Biochemist: This site on a tetratricopeptide repeat protein from an unclassified Rickettsia mixes greasy helical surface with charged side chains. How does an 88-residue minibinder cover the one while satisfying the other?

The target: MSRSEILNSLGKYNEAYEQSQQLYDMHKSVKKEEHEVFGRIFTQMSRAELGLGNANKALEHAQKATTIFINDPSRPNKNLTTSPDIDLAKAFVAEGDALAVLGQNEKSVQSYLTAEMLYWNNYKDNMKNVDEVSLMYLATAKATCHLAEKAWYIKFHDQHISKFGSDHPRSIEILKMDSICYPESQR

The starting binder: MEEKKKILKELLKELIERIKEIKKLLEEKNPDSPEVRRIGNISDLILQYAKEAAGDTSDEEKIEYAIEFIEFVLFLMDFLLKFLEKKK

Predicted complex (target, then binder):
Amino acid sequence: MSRSEILNSLGKYNEAYEQSQQLYDMHKSVKKEEHEVFGRIFTQMSRAELGLGNANKALEHAQKATTIFINDPSRPNKNLTTSPDIDLAKAFVAEGDALAVLGQNEKSVQSYLTAEMLYWNNYKDNMKNVDEVSLMYLATAKATCHLAEKAWYIKFHDQHISKFGSDHPRSIEILKMDSICYPESQR
Amino acid sequence: MEEKKKILKELLKELIERIKEIKKLLEEKNPDSPEVRRIGNISDLILQYAKEAAGDTSDEEKIEYAIEFIEFVLFLMDFLLKFLEKKK
């Protein structure tokens, strides 16, 4: 876990951004623009920018990160059953988070579901032990709250319970959102 | 085991048809749109991962995993199709 990622997890967004900028400056003169290190740098810049209230810049950098990872020339040559790309999943979560803040909830859910596919392929049965995956499920549930179709919210909730168990704190939180998001169905 | 292999093959056929639908709709959109390009790239990843998940049917547990995974990505693809068609 990079220093920028740790700083972001602590809510130290200015420091995370400064660290990411320093890494960018260090690498830009010696590495190709498409190098995977920039994908990781842009992912953390996006998270920091979102925490600082700069959602448009956060989205721009998250999309640069997803572009770098999805077009990585080494990807077509890898056995995906043994080496799923967690970096790409994290970039899609950053993209989803920025899109949700911008009110683009359908696109946000698209990014989160893509990240879930990547996490599922990488972690398989271990998903239940990965906190970042559980956080993504909660974020997805919040974004689906803004969509017209209750079926998407319920299906996503059922997937979280299947993976994490009904006693998981985020399963409980998702259930509470049902009464907020769909008051007619709860009232 | 044989029944589950049949289910898996039918799911793969359905996934391939969904990929064709998505690609056809993307051709009707602005190919220079970053959003169109992104959905195309996601569709390519879906197909790649689905083929790999279905490539190991050596025991019932692996077949069940492949079925569950492909059912999920079909759900994701239906979401992508709904999004692409919303702009009719």
């Amino acid at each position: 876990m990079s220093r920028s990622e740790i700083l972001n997890s602590l809510g130290k967004y200015n420091e995370a951004y400064e660290q990411s900028q320093q890494l960018y400056d260090m690498h830009k003169s010696v590495k190709k623009e498409e190098h995977e290190v920039f994908g990781r740098i842009f992912t953390q810049m996006s998270r920091a920018e979102l925490g600082l209230g700069n959602a448009n810049k956060a989205l721009e950098h998250a999309q640069k990160a997803t572009t770098i990872f999805i077009n990585d020339p080494s990807r077509p040559n890898k056995n995906l059953t043994t080496s799923p790309d967690i970096d790409l999943a994290k970039a899609f979560v950053a993209e989803g988070d920025a899109l949700a803040v911008l009110g683009q909830n359908e696109k946000s859910v698209q990014s989160y579901l893509t990240a879930e596919m990547l996490y599922w392929n990488n972690y398989k049965d271990n998903m239940k032990n990965v906190d970042e995956v559980s956080l993504m499920y909660l974020a997805t549930a919040k974004a689906t709250c803004h969509l017209a179709e209750k079926a998407w919210y319920i299906k996503f909730h059922d997937q979280h319970i299947s993976k994490f168990g009904s006693d998981h704190p985020r399963s409980i939180e998702i259930l509470k959102m049902d009464s907020i998001c769909y008051p007619e169905s709860q009232r | 085991m044989e029944e589950k292999k049949k289910i898996l093959k039918e799911l793969l056929k359905e996934l391939i048809e969904r990929i064709k639908e998505i690609k056809k709709l993307l051709e009707e959109k602005n190919p220079d749109s970053p959003e169109v390009r992104r959905i195309g790239n996601i569709s390519d990843l879906i197909l790649q991962y689905a083929k790999e998940a279905a490539g190991d049917t050596s025991d019932e547990e692996k077949i069940e995993y492949a079925i569950e995974f492909i059912e999920f990505v079909l759900f994701l693809m239906d979401f992508l199709l709904k999004f692409l068609e919303k702009k009719k």

Structural biologist: It uses its second and third helices. Every structure and binding effect here is computed, not measured.

Biochemist: In binder helix 3, Glu68 touches target Trp120, and Phe72 lies against Leu113, Glu116, Met117, Trp120 and Gln159. Do E68M and F72W strengthen binding?

Structural biologist: No, predicted binding weakens. Met68 meets target Gln159, while Trp72 trades Met117 and Trp120 for Trp152, Lys155 and Phe156. Both positions abandon Trp120, which may be the cost.

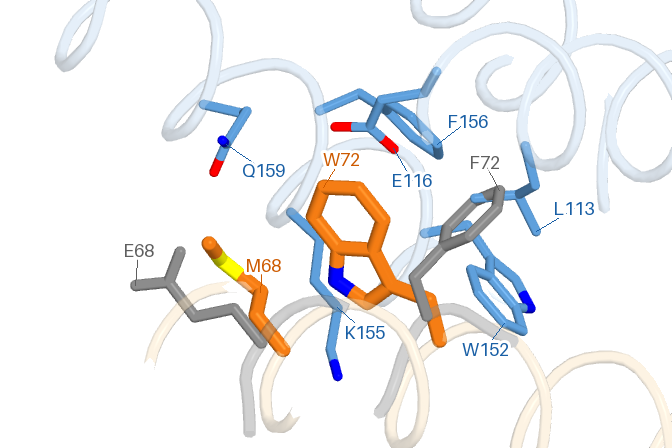
F72W and E68M near target Trp152 and Phe156, the old binder overlaid on the new pose, with old side chains gray, new ones orange and target residues blue. Here and below, any dashes link polar atoms that lie close in one sampled model; the discussion ignores those that don't recur across predictions.

Biochemist: L45Q replaces a helix 2 leucine touching target Ile70 and Arg75, and F72L shrinks that same phenylalanine. Tighter or looser?

Structural biologist: Far looser in the prediction, with no reliable placement. Both replacements remove hydrophobic surface, a plausible cause.

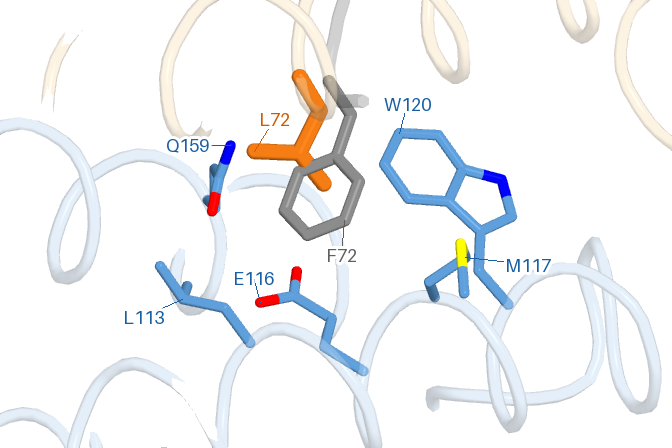
F72L overlaid on the earlier pose, near target Leu113, Met117 and Trp120.

Biochemist: Take E35W, E52Q and L76A. Binder Glu35 pairs with target Lys107, Glu52 grazes Asn79 and Thr81, and Leu76 touches Leu113. Does binding drop?

Structural biologist: No, it is predicted to hold steady. Trp35 touches target Lys107 without the salt bridge, Gln52 hydrogen-bonds to the Lys78 backbone, and Ala76 meets Leu113 and Met117. Gains may offset losses.

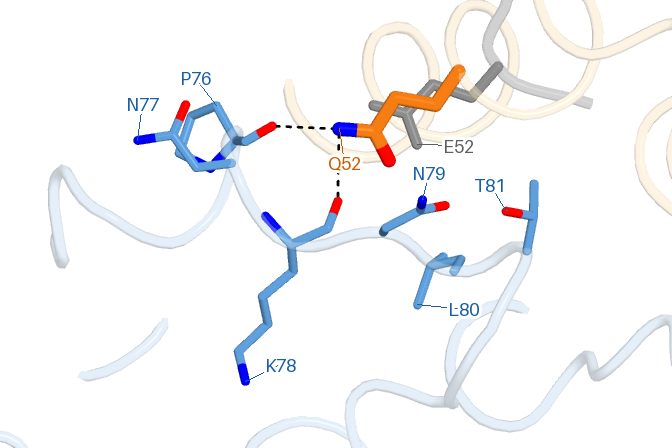
E52Q beside the target loop from Pro76 to Thr81.

Biochemist: Binder Gln48 brushes target Arg75 and Leu80, and Tyr65 rests on Trp120 and Lys124. Is binding preserved with Q48E, Y65H and L76A?

Structural biologist: No, modelled binding is reduced. Glu48 has no lasting partner, His65 keeps only target Lys124, and Ala76 still touches Leu113. L76A was tolerated before, so suspicion falls on the other two.

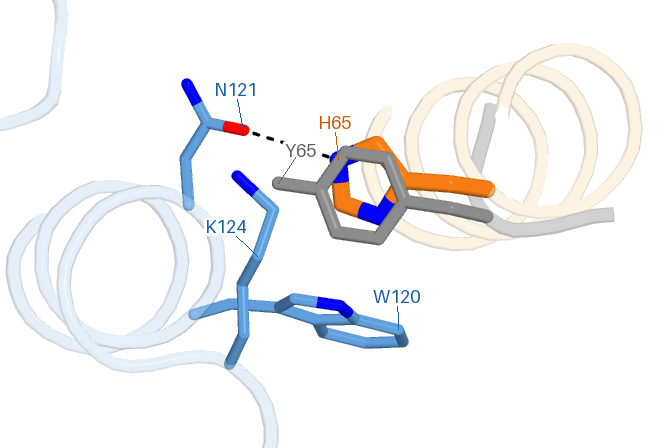
Y65H near target Trp120, Asn121 and Lys124.

Biochemist: E52D shortens the binder's acid beside the target loop, and L76R replaces the leucine against target Leu113. Better, worse or a tie?

Structural biologist: Worse, computationally. Asp52 loses touch, while Arg76 contacts target Leu113 and Met117 and hydrogen-bonds to Thr114. That bond may not repay placing a charge among hydrophobic groups.

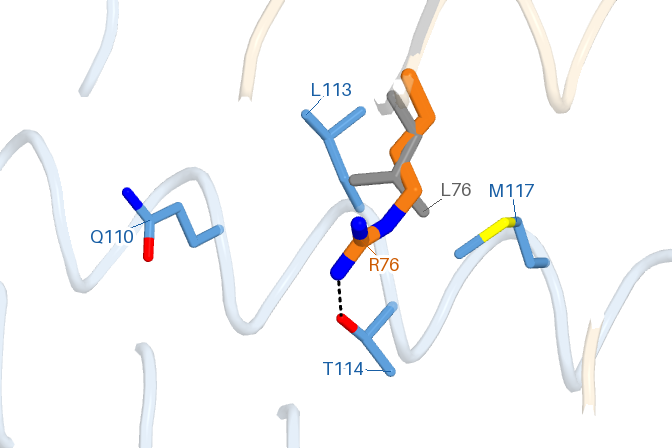
L76R among target Gln110, Leu113, Thr114 and Met117.

Biochemist: In helix 2, Ile42 contacts target Phe92 and Thr114, and Tyr49 covers Met117 and Leu118. Do I42M and Y49L make a better or worse binder?

Structural biologist: A worse one, as modelled. Met42 adds target Ile70, and Leu49 touches Leu80, Met117 and Asn121 but not Leu118. Losing the ring may matter, as may binder Arg38 losing its hydrogen bond to target Gln110.

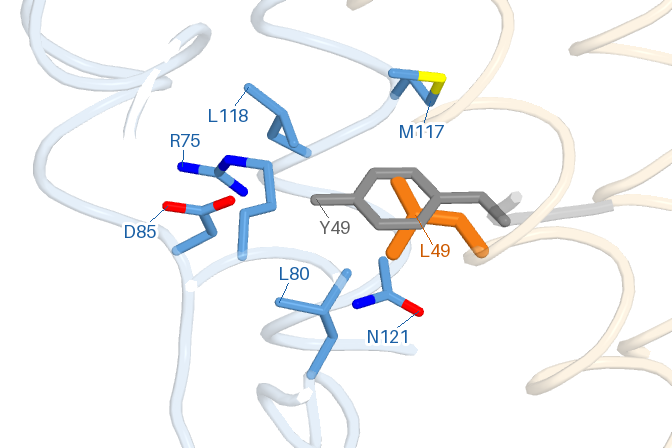
Y49L near target Leu80, Met117, Leu118 and Asn121.

Biochemist: L45G and Q48L alter the binder residues near target Arg75, and F75P replaces a ring against Leu113, Trp152 and Lys155. Does binding strengthen?

Structural biologist: No, it is predicted to be far weaker, and no convincing complex emerges. Glycine and proline both strip away packing surface and tend to destabilize helices.

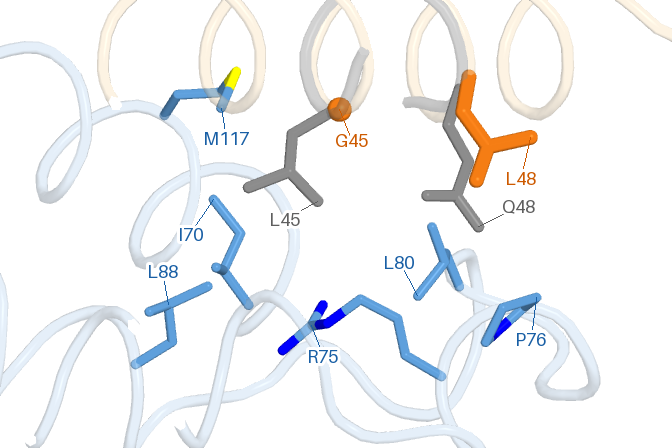
L45G and Q48L overlaid on the earlier pose, near target Ile70, Arg75 and Leu80.

Biochemist: Consider I39S, I42E and F79I. Binder Ile39 has no regular partner, Ile42 meets target Phe92 and Thr114, and Phe79 nestles among Glu106, Val109, Gln110, Leu113, Leu147 and Trp152. Tighter or looser?

Structural biologist: Much looser, by prediction, with the docking uncertain. A carboxylate beside target Phe92 and a smaller side chain in the pocket are both likely liabilities.

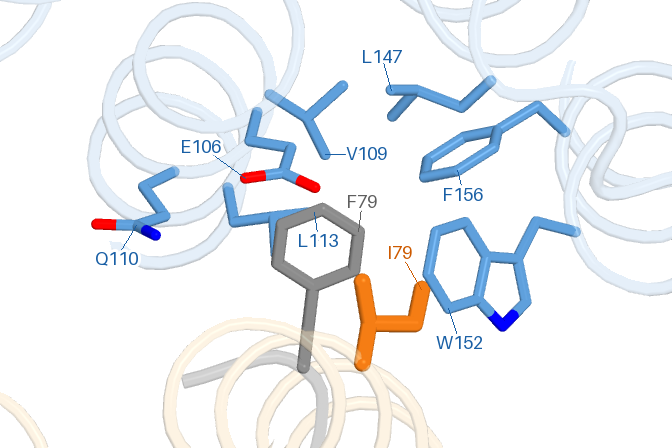
F79I with target Val109, Leu113, Leu147 and Trp152.

Biochemist: Late in helix 3, Asp78 skims target Trp152 and Phe83 leans on Lys107. Does binding drop with D78P and F83V?

Structural biologist: No, computed binding is about level. Pro78 settles against target Trp152, and Val83 just reaches Gln110. Perhaps this end of the helix tolerates distortion.

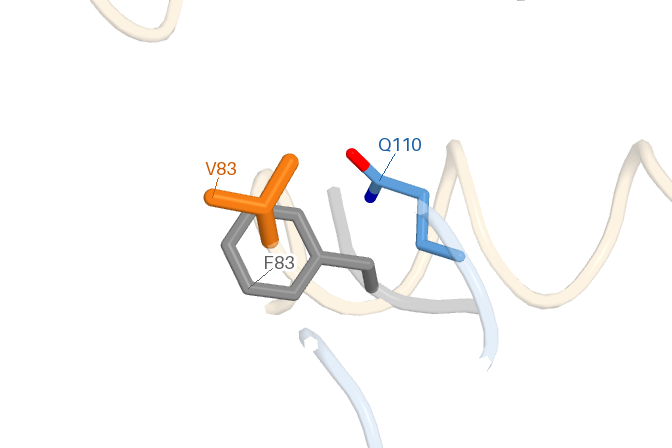
F83V near target Gln110, the old binder overlaid on the new pose.

Biochemist: E52G removes the side chain grazing target Asn79 and Thr81, and D56N alters a binder loop residue with no stable contact. Is binding preserved?

Structural biologist: Preserved and improved in the prediction, so both carry forward in the best design so far. Neither new residue holds onto the target, so their contacts don't explain it. Shedding two negative charges might help.

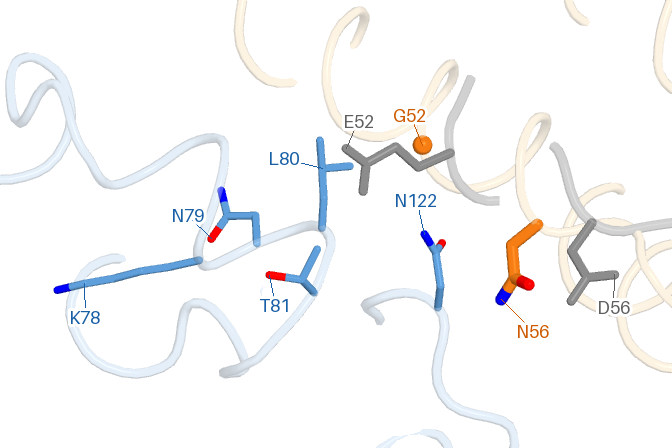
E52G and D56N near target Asn79, Thr81 and Asn122.

Biochemist: On that design, Leu45 touches target Ile70 and Leu88, Tyr49 touches Leu118 and hydrogen-bonds to Asp85, and Glu61 has no partner. How do L45M, Y49F and E61K rate?

Structural biologist: A predicted tie, so they are not kept. Met45 adds target Met117, and Lys61 stays free. Phe49 gives up the hydrogen bond but meets target Leu80, Met117, Leu118 and Asn121, suggesting that the hydroxyl is dispensable.

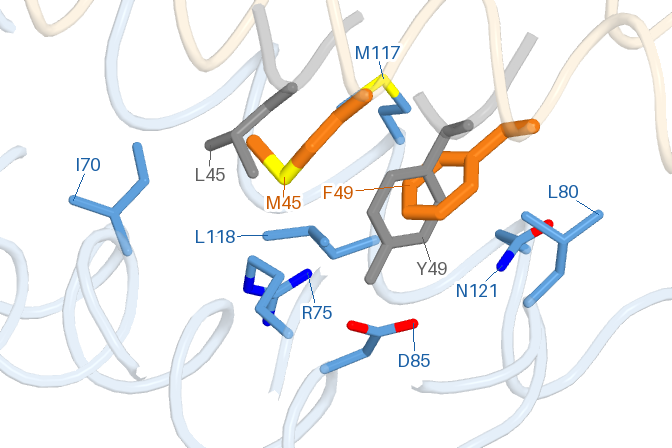
Y49F and L45M near target Ile70, Asp85, Met117 and Leu118.

Biochemist: A53I enlarges a binder residue that makes no steady contact, and F79P replaces the ring between target Leu113 and Trp152. A better or worse binder?

Structural biologist: Far worse, as modelled. The pose shifts, Ile53 only brushes target Trp120, and Pro79 disengages. Emptying the pocket and disturbing the helix probably both contribute.

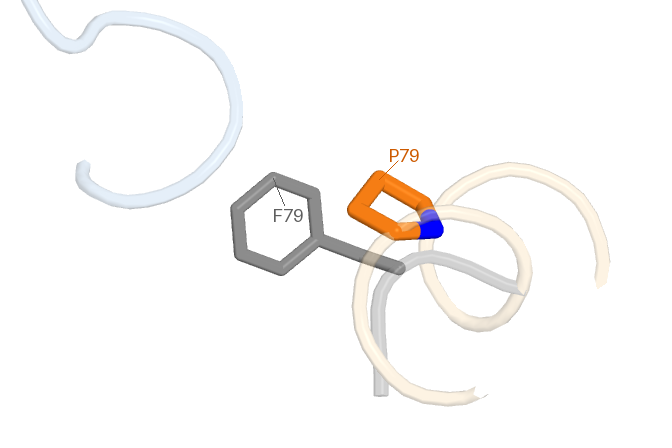
F79P, with the old binder overlaid on the new pose.

Biochemist: Binder Gly52 has no partner, and Val73 touches target Met117. Do G52S and V73F strengthen binding?

Structural biologist: No, predicted binding falls sharply. Ser52 grazes target Leu80 and Thr81, and Phe73 still meets Met117, but binder Tyr65 loses its hold on Trp120. The bulkier ring may crowd the interface.

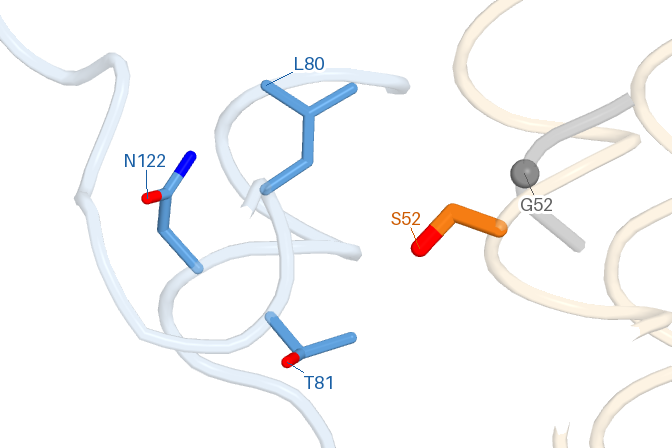
G52S near target Leu80, Thr81 and Asn122.

Biochemist: With A53Y, E61W and F72E, two uncommitted binder positions turn aromatic, and the ring against target Leu113, Glu116 and Met117 becomes an acid. Tighter or looser?

Structural biologist: Far looser, computationally. Tyr53 reaches target Trp120 and Asn121, while Trp61 finds nothing. Glu72 touches target Trp120, pairs with Lys155 and hydrogen-bonds to Gln159, but sits near Glu116. Repulsion and lost hydrophobic cover probably outweigh those gains.

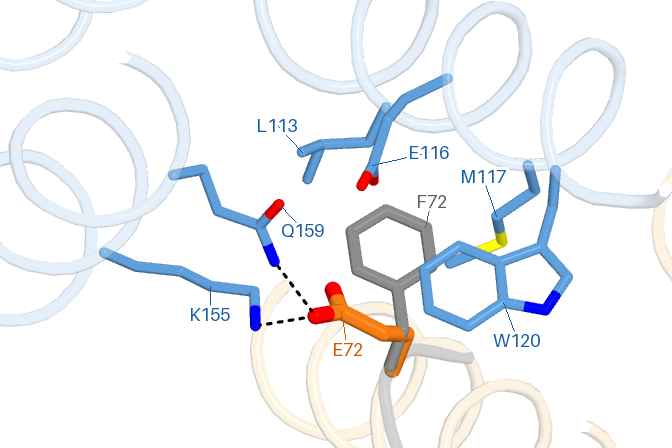
F72E near target Glu116, Trp120, Lys155 and Gln159.

Biochemist: Binder Ile46 contacts target Met117, Glu68 skims Trp120, and Phe83 meets Glu106, Lys107 and Gln110. Does binding drop with I46P, E68A and F83I?

Structural biologist: Yes, steeply in the prediction, leaving no trustworthy arrangement. A proline in the middle of helix 2 is the likeliest cause, since an earlier variant tolerated valine at 83.

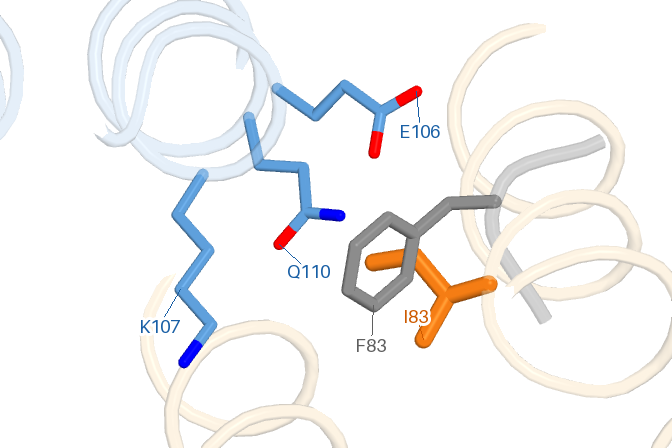
F83I overlaid on the earlier pose, near target Glu106, Lys107 and Gln110.

Biochemist: Binder Glu35 both touches and forms a salt bridge with target Lys107, while binder Glu85 and Lys88 lack partners. Is binding preserved with E35D, E85R and K88Q?

Structural biologist: Preserved and improved, as predicted, and all three are kept. Asp35 retains the salt bridge, while Arg85 and Gln88 make no steady contact. The contacts leave the gain unexplained.

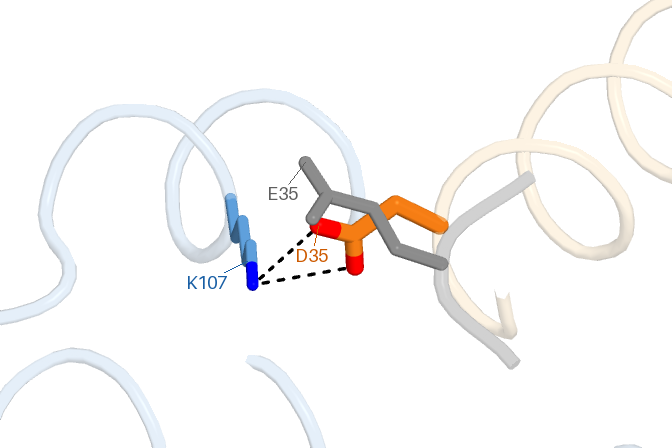
E35D beside target Lys107.

Biochemist: Which design comes out best overall?

Structural biologist: That one, combining E35D, E52G, D56N, E85R and K88Q. Its interface is confidently modelled, and it is predicted to bind far better than the start.

Its sequence: MEEKKKILKELLKELIERIKEIKKLLEEKNPDSPDVRRIGNISDLILQYAKGAAGNTSDEEKIEYAIEFIEFVLFLMDFLLKFLRKKQ

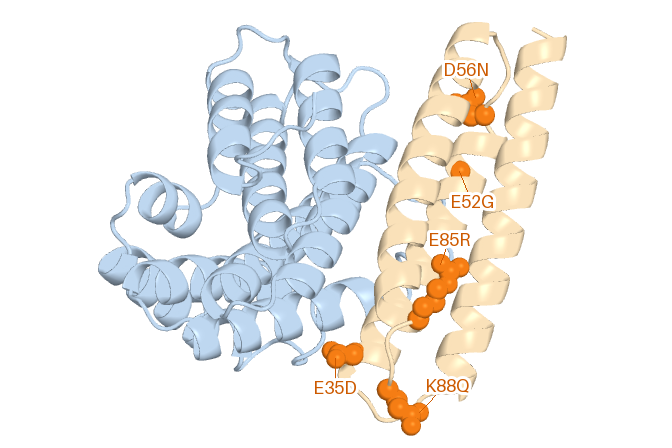
The final complex, target pale blue and binder pale orange, with changed side chains as orange spheres.

Biochemist: So what does this target want?

Structural biologist: The predictions favor an intact hydrophobic center, though grouped replacements leave individual roles inferred. Binder Phe72, Phe75 and Phe79 cover the surface around target Leu113 and Trp152, while Tyr65 and Phe69 meet Trp120. Hydrophobic residues at binder positions 42 and 45 suit target Phe92 and Ile70, and Ile46, Val73 and a ring at 49 suit Met117.

Around that center, binder Asp35, Arg38, Lys82 and Lys86 pair with target Lys107, Glu95, Glu149 and Glu106, respectively. Both predicted gains come from changes at the periphery. The models disfavor variants with charges at binder positions 42, 72 or 76, extra bulk at 72 or 73, or proline at 46, 75 or 79.